# Meeting a Metallopeptidase Domain: Edits Along a Two-Helix Interface

## The target and its site

The target was a YgjP-like metallopeptidase domain-containing protein from Dermacoccaceae, and the sequence shown may be one domain of it. It carries the HExxH motif typical of zinc metallopeptidases.

Target sequence: MDKTPEVEIVRSAKRRSTLSASLVEGRVVVRVPAAISKSELDRMVPGLVRRVMAKQQRSGPSDEQLMERSLLLSRRYLDGRATPASVRWVGNQNRRWGSCTTTTGQIRLSDRLQKMPQYVIDYVLVHELTHLLHADHGPGFKAMTARYPQGEKAEAFLAGVSFGSGLPPIPLDDLPDEGMPPAAGHAPD

The binder was a 64-residue minibinder built from helices.

Starting design: MLKFLLKFFKKLKGKSKKYRKIFIWSLEGFLEYAEEKGIKLTEESFDEFIDYFFDWYEEKEEEQ

Predicted structure:
Amino acid sequence: MDKTPEVEIVRSAKRRSTLSASLVEGRVVVRVPAAISKSELDRMVPGLVRRVMAKQQRSGPSDEQLMERSLLLSRRYLDGRATPASVRWVGNQNRRWGSCTTTTGQIRLSDRLQKMPQYVIDYVLVHELTHLLHADHGPGFKAMTARYPQGEKAEAFLAGVSFGSGLPPIPLDDLPDEGMPPAAGHAPD
Amino acid sequence: MLKFLLKFFKKLKGKSKKYRKIFIWSLEGFLEYAEEKGIKLTEESFDEFIDYFFDWYEEKEEEQ
């Protein structure tokens, strides 16, 4: 059925060049610089609206759903060999998208991912699950993560998010000490 | 306005179809979250994103 959202354009003198879009009570509010040209606005707004609508329609998975997703991804891409003890969303994780404590099998994902497309969440899950099998990012690790077919897409998306967030890129390909405890049975520090 | 588009197209000229797709996917990430975090969408910030993307992608290619 025809579901065209109502769009409201808010021009703000406080914005010199920043555009944003959000969903407010069923309508898309696009906030733009007061000086933006009509032509530029007309060109950019549809893409912003589309992204806001896609983001709203996706419900963020719960911790339990993350665990079930992890097991499915392990079966599908990692030969069923990666079985985490727990998978959960965490707040206040700004240095990395995910982490894996290999000695306990605990996987944590930044809740900043929770509203991103599923293929991005899956990419991070596959990355962290693979650390249960390969502690470093050597050829074995890369070969296993390459089995996930949307890895390049997800990696590119996250690179753009990292820049857009005003933070340096957070490479998922770094060695486990970038948010991973040591693999050799050291649960603390 | 059209200046931003021409700059993007010129930067992508001669690049493979795969490279162009990866650039677009990264741009989607940048655009979706730039406003949330206060990065202003200006010609300068797009230029900075473009330079960042080229450095990021070429570093990824060299690691292979």
């Amino acid at each position: 059925m025809d579901k065209t959202p109502e769009v409201e354009i808010v021009r703000s003198a406080k914005r010199r060049s920043t555009l944003s879009a959000s969903l407010v009570e069923g309508r898309v509010v696009v906030r733009v610089p007061a000086a933006i040209s009509k032509s530029e606005l007309d060109r950019m707004v549809p893409g912003l609206v589309r992204r806001v609508m896609a983001k709203q329609q996706r419900s963020g998975p719960s911790d339990e759903q993350l665990m079930e997703r992890s097991l499915l991804l392990s079966r599908r891409y990692l030969d069923g060999r990666a079985t985490p003890a727990s998978v959960r969303w965490v707040g206040n994780q700004n240095r990395r998208w995910g982490s894996c404590t290999t000695t306990t099998g605990q996987i944590r994902l930044s809740d900043r991912l929770q509203k991103m497309p599923q293929y991005v969440i899956d990419y991070v899950l596959v990355h962290e699950l693979t650390h249960l099998l390969h502690a470093d990012h050597g050829p074995g690790f890369k070969a296993m993560t390459a089995r996930y077919p949307q890895g390049e897409k997800a990696e590119a998306f996250l690179a753009g998010v990292s820049f857009g967030s005003g933070l340096p890129p957070i490479p998922l390909d770094d060695l486990p000490d970038e948010g991973m405890p040591p693999a050799a049975g050291h649960a603390p520090d | 306005m059209l200046k931003f588009l021409l700059k993007f197209f010129k930067k992508l000229k001669g690049k493979s179809k795969k490279y162009r797709k990866i650039f677009i996917w990264s741009l989607e990430g940048f655009l979706e979250y730039a406003e949330e975090k206060g990065i202003k969408l200006t010609e300068e910030s797009f230029d900075e994103f473009i330079d960042y993307f080229f450095d990021w992608y070429e570093e990824k290619e060299e690691e292979q």

Everything here, poses and verdicts on binding alike, was computed by modelling; nothing was tested at the bench.

The starting design sat mainly on the target's helical stretch from E152 to G164. Binder helix 2 brought K18, which paired its charge with target E152, then I22, W25, S26, F30 and Y33. Binder helix 3 brought F49, Y52, W56 and K60. The target surface was mixed: acidic at E152 and E155, small and nonpolar at A156, A159 and G160, and aromatic at F163. Each trial below started from the working design, meaning the best one so far. As each edit comes up, try to guess its fate.

## Helix 3's first turn and the E152 end

The first trial was E48K. In the starting design, binder E48 lay against target F163 near the start of helix 3. The edit reversed its charge. It was predicted to improve binding, and E48K was carried into the working design. K48 itself made no steady contact with the target. The pose shifted, and the gains appeared on helix 2, where binder E36 formed a salt bridge with target R112 and E35 rested on target K55. Acids meeting bases may account for part of the gain, though the contacts don't show how K48 led to it.

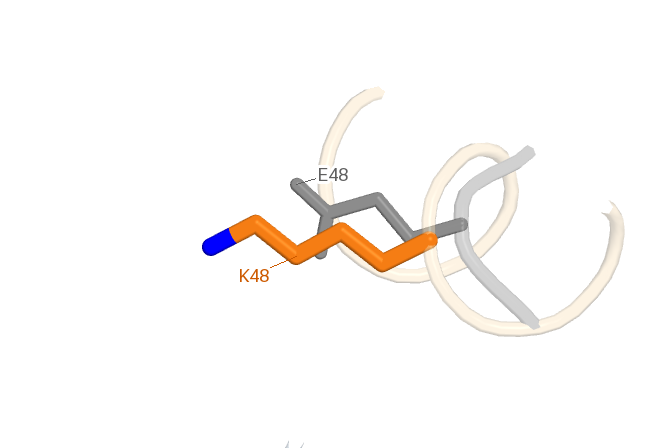
Close-up of E48K, with the old side chain gray and the new one orange; target residues are blue in these views, but none is close enough to be drawn here. In every panel, a dashed line is a polar contact in that particular model; a bond that most other predictions lack is treated as absent in the text.

Next came I50L, also on helix 3. I50 had no steady contact with the target, and the edit exchanged one nonpolar side chain for another of the same size. It was predicted to be neutral, so the working design stayed as it was. L50 didn't touch the target either, which probably explains why so little changed.

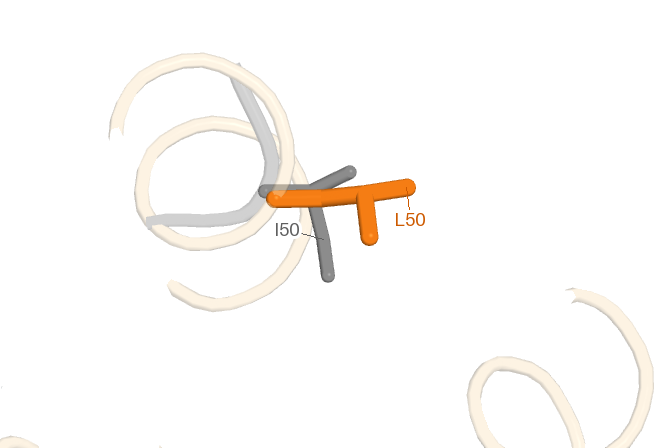
Close-up of I50L, with no target residue close enough to be drawn.

The following trial was I22V. On helix 2, I22 only grazed target E152 and A156, and the edit removed a single carbon. How much could that matter? It was predicted to be harmful, and the working design kept I22. V22 grazed the same two residues, but elsewhere F30 lost a backbone-to-backbone hydrogen bond with target G160. Valine's smaller size may have left the helix less well seated, although the direct contacts at this position didn't show it.

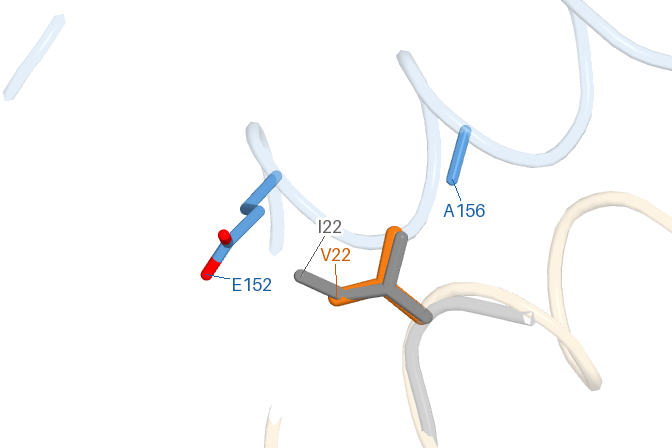
Close-up of I22V beside target residues E152 and A156.

## The V161 to G166 turn and the helix 2 glycine

Four edits then came together: L2F, G29S, Y33R and F53Y. L2 made no steady contact. G29, on helix 2, passed close to target F157, G160 and V161 with no side chain of its own. Y33 lay over target V161, G164 and S165, and F53 rested on F163. The combination was predicted to be strongly deleterious, and the working design was unchanged. The model found no placement it could trust, so there were no new contacts to read. Putting a charged arginine where an aromatic ring had covered V161 may have hurt, but the four edits can't be separated.

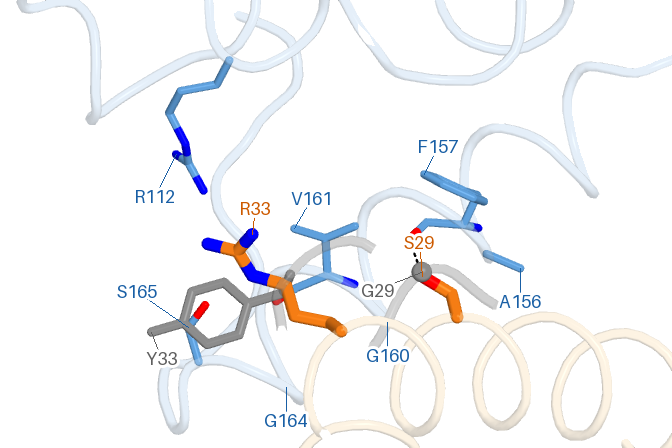
Close-up of Y33R and G29S near target residues F157, G160, V161, G164 and S165.

The next trial joined L5V + E35K + Y52F. L5 didn't touch the target. E35 held a salt bridge with target K55. Y52, on helix 3, packed against target F163 and G166, and its side chain hydrogen-bonded to the backbone of G166. Together the edits were predicted to be neutral, and none was carried forward. K35 lost its contact, as expected for a lysine facing a lysine. F52 gave up the hydrogen bond but lay against target A159, F163 and P169. An aromatic ring without the hydroxyl apparently still suited that nonpolar surface.

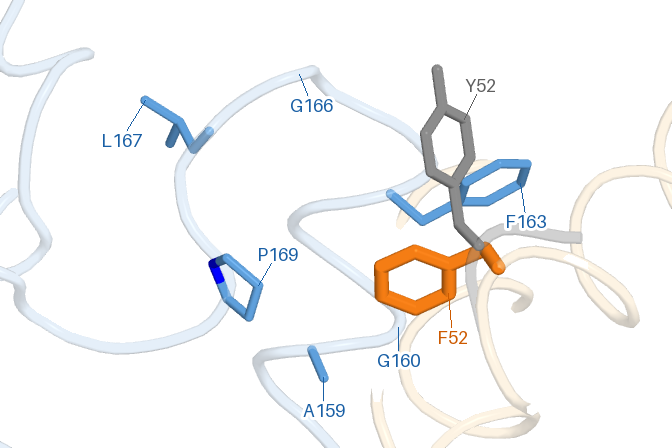
Close-up of Y52F among target residues A159, F163, G166 and P169.

Position 52 came up again in E28L + Y52W + F53I. E28 packed against target F157, Y52 held the contacts just described, and F53 lay on F163. This set was expected to make a weaker binder, so the working design stood. L28 kept its hold on F157, W52 reached A159, F163 and P169, and I53 moved onto A159. Meanwhile S26 lost its side-chain hydrogen bonds to the backbones of target A156 and G160. The contacts didn't settle which edit was to blame.

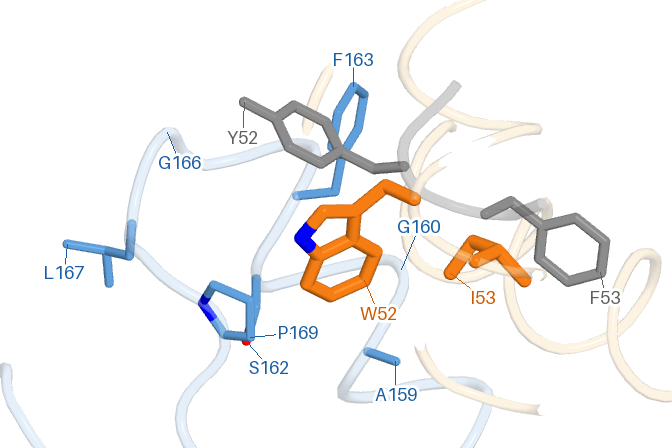
Close-up of Y52W and F53I near target residues A159, F163 and P169.

Then came L2Q + E36K + F49Q. L2 was again out of contact, E36 held the salt bridge with target R112, and F49 packed its ring against target F163. The trio was predicted to impair binding severely, and it was set aside. Q49 still lay on F163, but K36 had no steady partner, and S26 again lost its hydrogen bonds. A lysine can't form a salt bridge with an arginine, which may be part of the story. This trial alone couldn't say how much F49Q contributed.

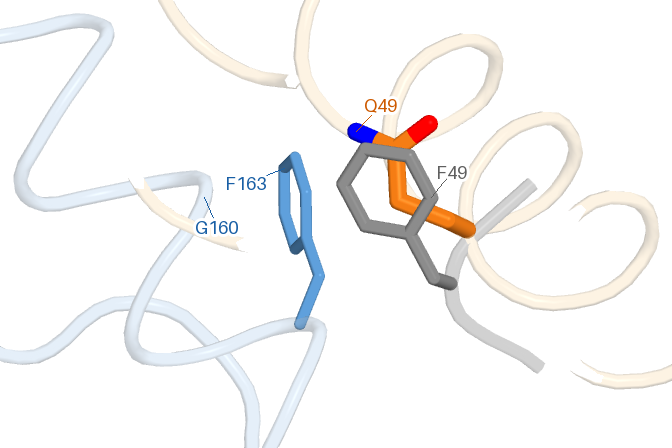
Close-up of F49Q beside target residues G160 and F163.

Now consider E28I + G29F + Y33F + K40A. E28 touched F157, G29 skimmed F157, G160 and V161, Y33 covered V161, G164 and S165, and K40 had no steady contact. The group was predicted to be highly deleterious, and the working design didn't move. No reliable pose emerged. One plausible reason was bulk, since G29F put a large ring where the helix had run close to the target with no side chain at all.

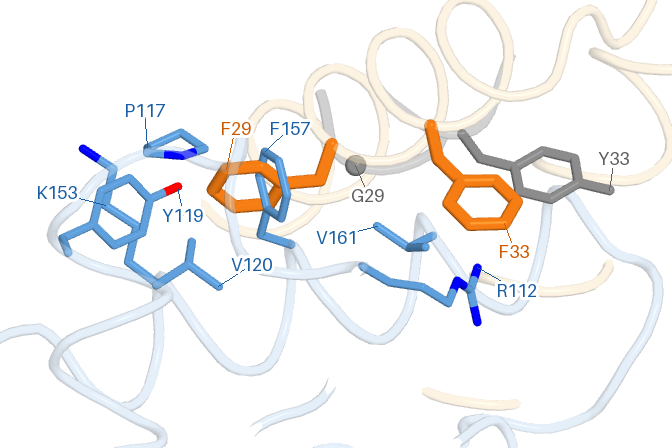
Close-up of Y33F and G29F, laid onto the earlier pose, near target residues F157 and V161.

The glycine changed again in L2T + G29I + Y52W, with L2 out of contact and G29 and Y52 in the surroundings already described. This too was expected to be a far weaker binder, and nothing was carried forward. The model again gave no dependable placement. Isoleucine's bulk at 29 may have crowded the approach, but W52 changed at the same time, so the cause stayed open.

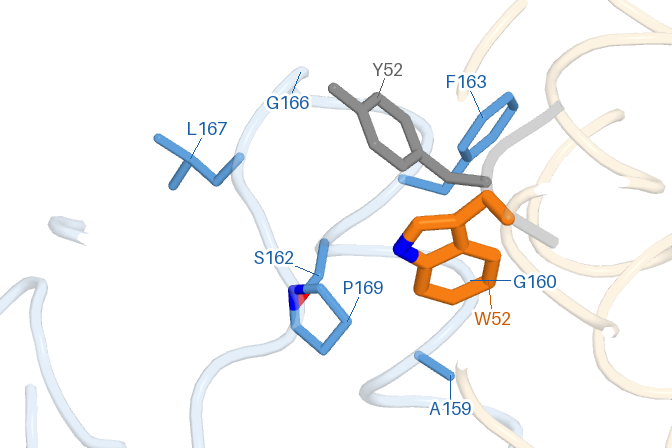
Close-up of Y52W among target residues A159, F163, G166 and P169.

A broader set followed: K18W + G29A + K40H + F49S. K18 held its salt bridge with target E152, G29 skimmed the target helix, K40 was free, and F49 packed on F163. The prediction was strongly harmful, and the working design survived intact. With no credible pose, the contacts couldn't apportion blame. Tryptophan has no positive charge to offer E152, so the lost pairing was one possible cost among several.

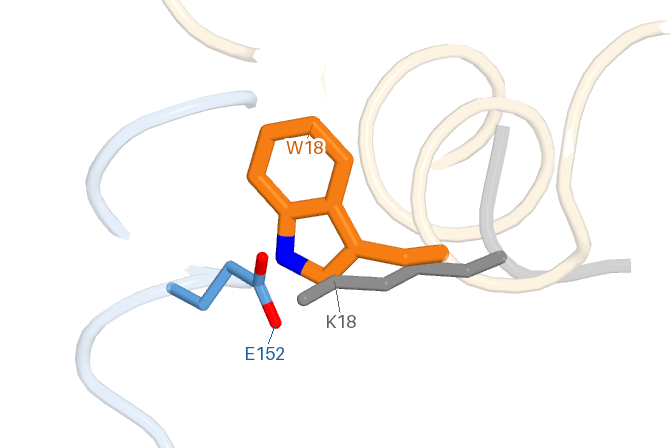
Close-up of K18W, laid onto the earlier pose, beside target residue E152.

## Between A156 and F163, and out toward R43

The next trial was S26A + F30L + Y52W. S26 made hydrogen bonds to the backbones of target A156 and G160 and also packed on A156. F30 shared a backbone-to-backbone hydrogen bond with G160 and packed on G164. Y52 held F163 and G166. On paper, the edits put several hydrogen bonds at risk. Would you have accepted them?

The set was predicted to be beneficial, and all three edits joined the working design. A26 still packed on A156, L30 lay on F163, and W52 covered A159 and F163. The hydrogen bonds were indeed gone, as was E36's salt bridge with R112. Nonpolar side chains against a nonpolar patch may have more than made up for them, though the trial couldn't rank the three edits.

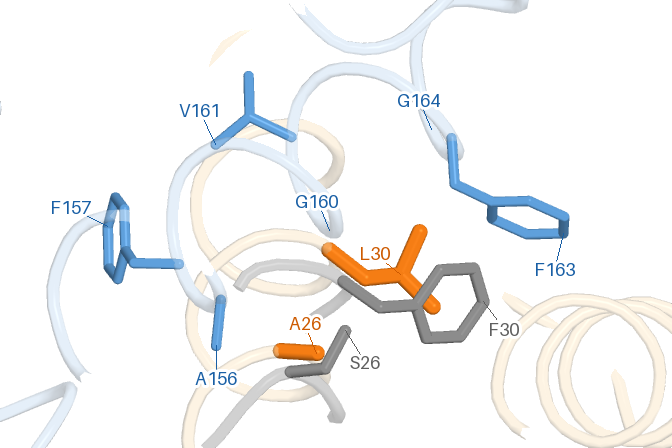
Close-up of S26A and F30L near target residues A156, G160, F163 and G164.

R20Q + G29L + E32W + Y33T came next. Binder R20 packed on target R43, an uncomfortable pairing of like charges. G29 skimmed the target as before, E32 packed on F157, and Y33 covered V161, G164 and S165. The combination was predicted to be badly deleterious and was dropped. Once more there was no pose to rely on. Threonine is much smaller than tyrosine and would cover less of the surface around V161, but G29L and the other edits were equally open to suspicion.

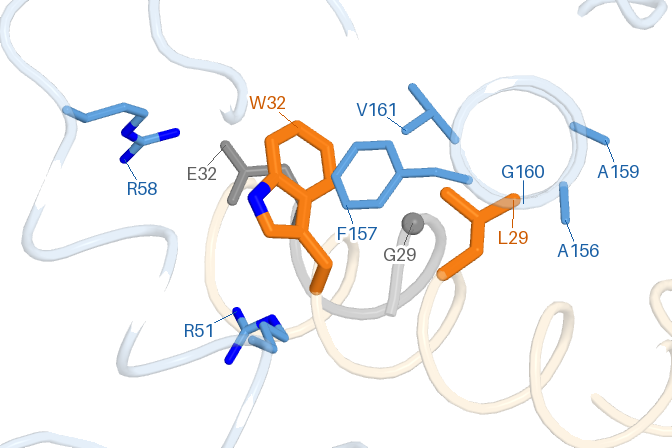
Close-up of E32W and G29L, laid onto the earlier pose, near target residues R51, F157, G160 and V161.

The next set was R20F + L31I + Y57F. R20 faced R43 as before, L31 packed on target L48 with its backbone hydrogen-bonded to target R51, and Y57 just brushed E152. The trial was predicted to be harmless but no gain, so the working design held. F20 still packed on R43, I31 shifted onto R51, and F57 lost its slight touch. Leucine and isoleucine are alike in size and polarity, which fits a small effect at 31.

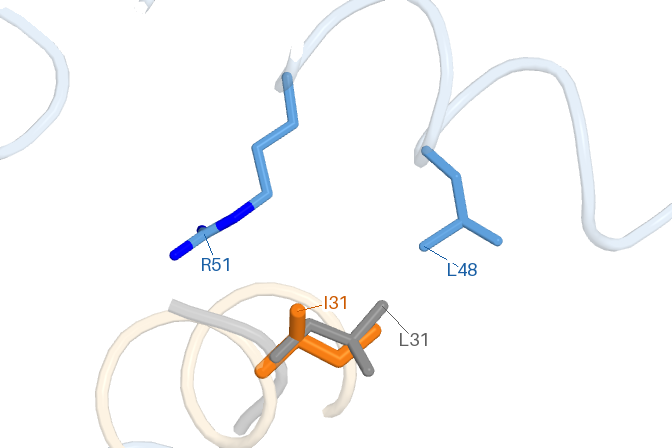
Close-up of L31I beside target residues L48 and R51.

Then K3E + R20Q + I22F + L30F were tried together. K3 was out of contact, R20 sat on R43, I22 packed on E152, and L30 lay on F163. The verdict was again neutral, and none of the edits was kept. F22 stayed on E152, while F30 spread over G160, F163 and G164. E36 regained its salt bridge with R112, but K18 lost its own with E152. These gains and losses may simply have offset each other.

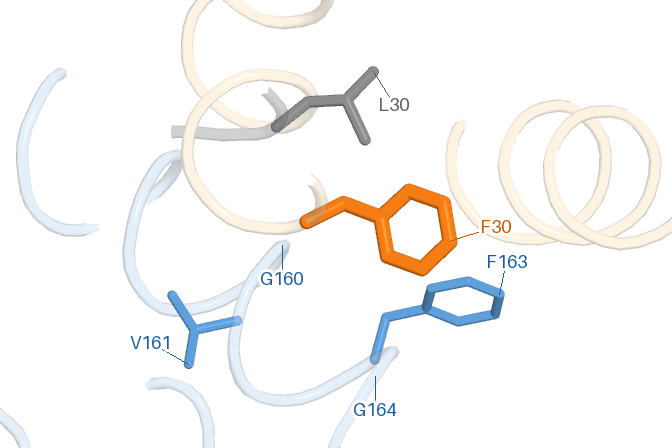
Close-up of L30F among target residues G160, V161, F163 and G164.

## The K115 to P117 loop and the F163 contact

Attention turned to the outer face of helix 2 with E32R + E36Q + K37N + Y57F. E32 packed on target F157, E36 and K37 had no steady contacts, and Y57 brushed E152. The set was expected to be a stronger binder, and all four edits entered the working design. R32's side chain hydrogen-bonded to the backbone of target K115 and packed on P117 and F157. Q36 grazed K115 and M116. E35 lost its salt bridges with R51 and K55, yet the prediction still rose. Arginine's longer reach is a likely contributor, though the edits weren't tested apart.

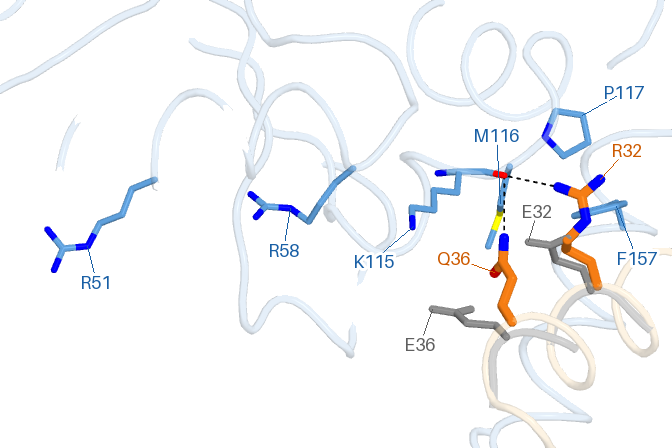
Close-up of E32R and E36Q near target residues K115, M116, P117 and F157.

F49Q returned, this time alone. F49 packed against target F163, and the edit put a polar amide in place of its ring. It was predicted to be severely harmful, and the working design kept F49. Q49 only grazed F163 and G166, and W52 drifted from A159 toward target L167 and P168. With nothing else changed, the loss belonged to this edit. The likely reason is that glutamine is a poor substitute for an aromatic ring against another aromatic ring.

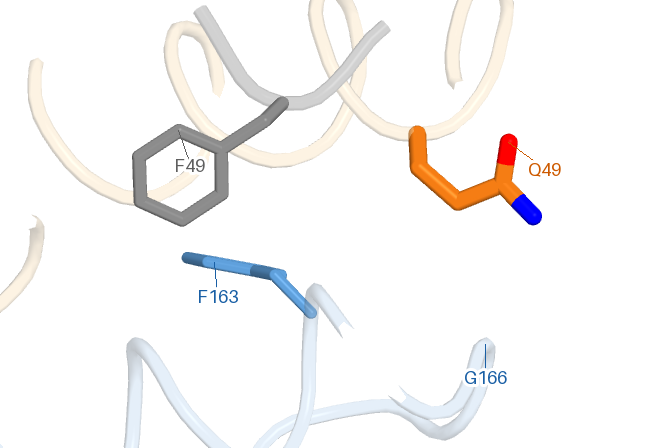
Close-up of F49Q beside target residues F163 and G166.

G29N + R32K + W52Y followed. G29 ran close to F157, G160 and V161, R32 held the K115 backbone along with P117 and F157, and W52 covered A159 and F163. The trio was predicted to impair binding drastically, and the working design was retained. No trustworthy pose came back. Tyrosine offers less nonpolar surface than tryptophan, which may have contributed, but the glycine and the arginine had changed too.

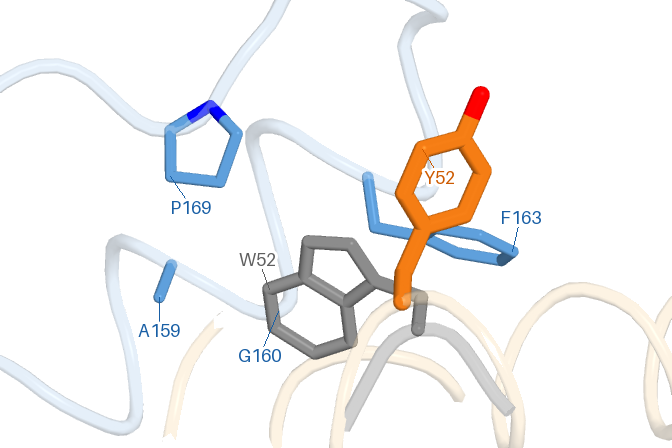
Close-up of W52Y, laid onto the earlier pose, near target residues A159, F163 and P169.

## What this target wants from a binder

The best design overall was the working design left standing after that trial: the start plus E48K, S26A, F30L, Y52W, E32R, E36Q, K37N and Y57F. It was predicted to be a far stronger binder than the start.

Final design: MLKFLLKFFKKLKGKSKKYRKIFIWALEGLLRYAEQNGIKLTEESFDKFIDWFFDWFEEKEEEQ

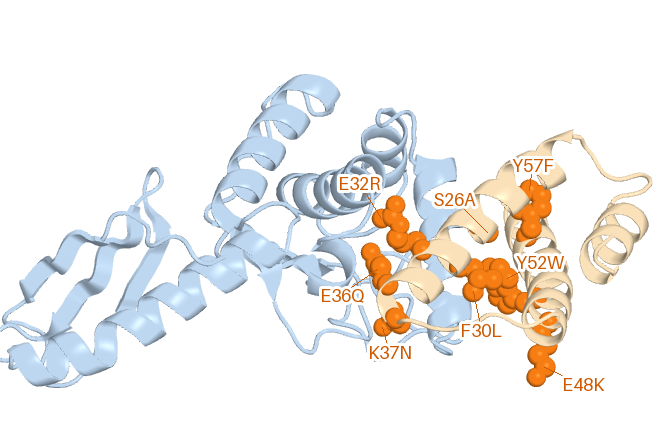
The whole final complex, with the target pale blue, the binder pale orange, and the side chains that differ from the start shown as orange spheres.

The predictions favored a nonpolar, largely aromatic grip on target F163 and its neighbours. Binder position 49 wanted phenylalanine: glutamine failed there on its own, and both glutamine and serine failed in company. Position 52 wanted an aromatic side chain. Tryptophan served in the best design, but it also appeared in losing sets, so it was no guarantee. Position 30 accepted leucine or phenylalanine, and alanine at 26 suited the close contact with A156.

At position 22, isoleucine was favored over valine, while phenylalanine was tolerated alongside other edits. Lysine was favored over glutamate at 48, for reasons the contacts left unclear. Arginine at 32 looked useful for reaching the K115 to P117 loop, though it arrived with three other edits.

Lysines at 18 and 60 matched the acidic E152 and E155. Losing the K18 pairing was tolerated once, so it may help without being essential. More acid near E152 seems unwise on charge grounds, and binder E61 still sat close to it in the final design.

Two positions called for caution. Every set that replaced G29 fared far worse, whether the newcomer was small, bulky or polar, so the predictions favored leaving that glycine alone. Y33 likewise never changed without a large loss, but G29 changed each time as well, so its own importance remained unproven. Above all, the predictions advised against putting a polar side chain where a ring met F163.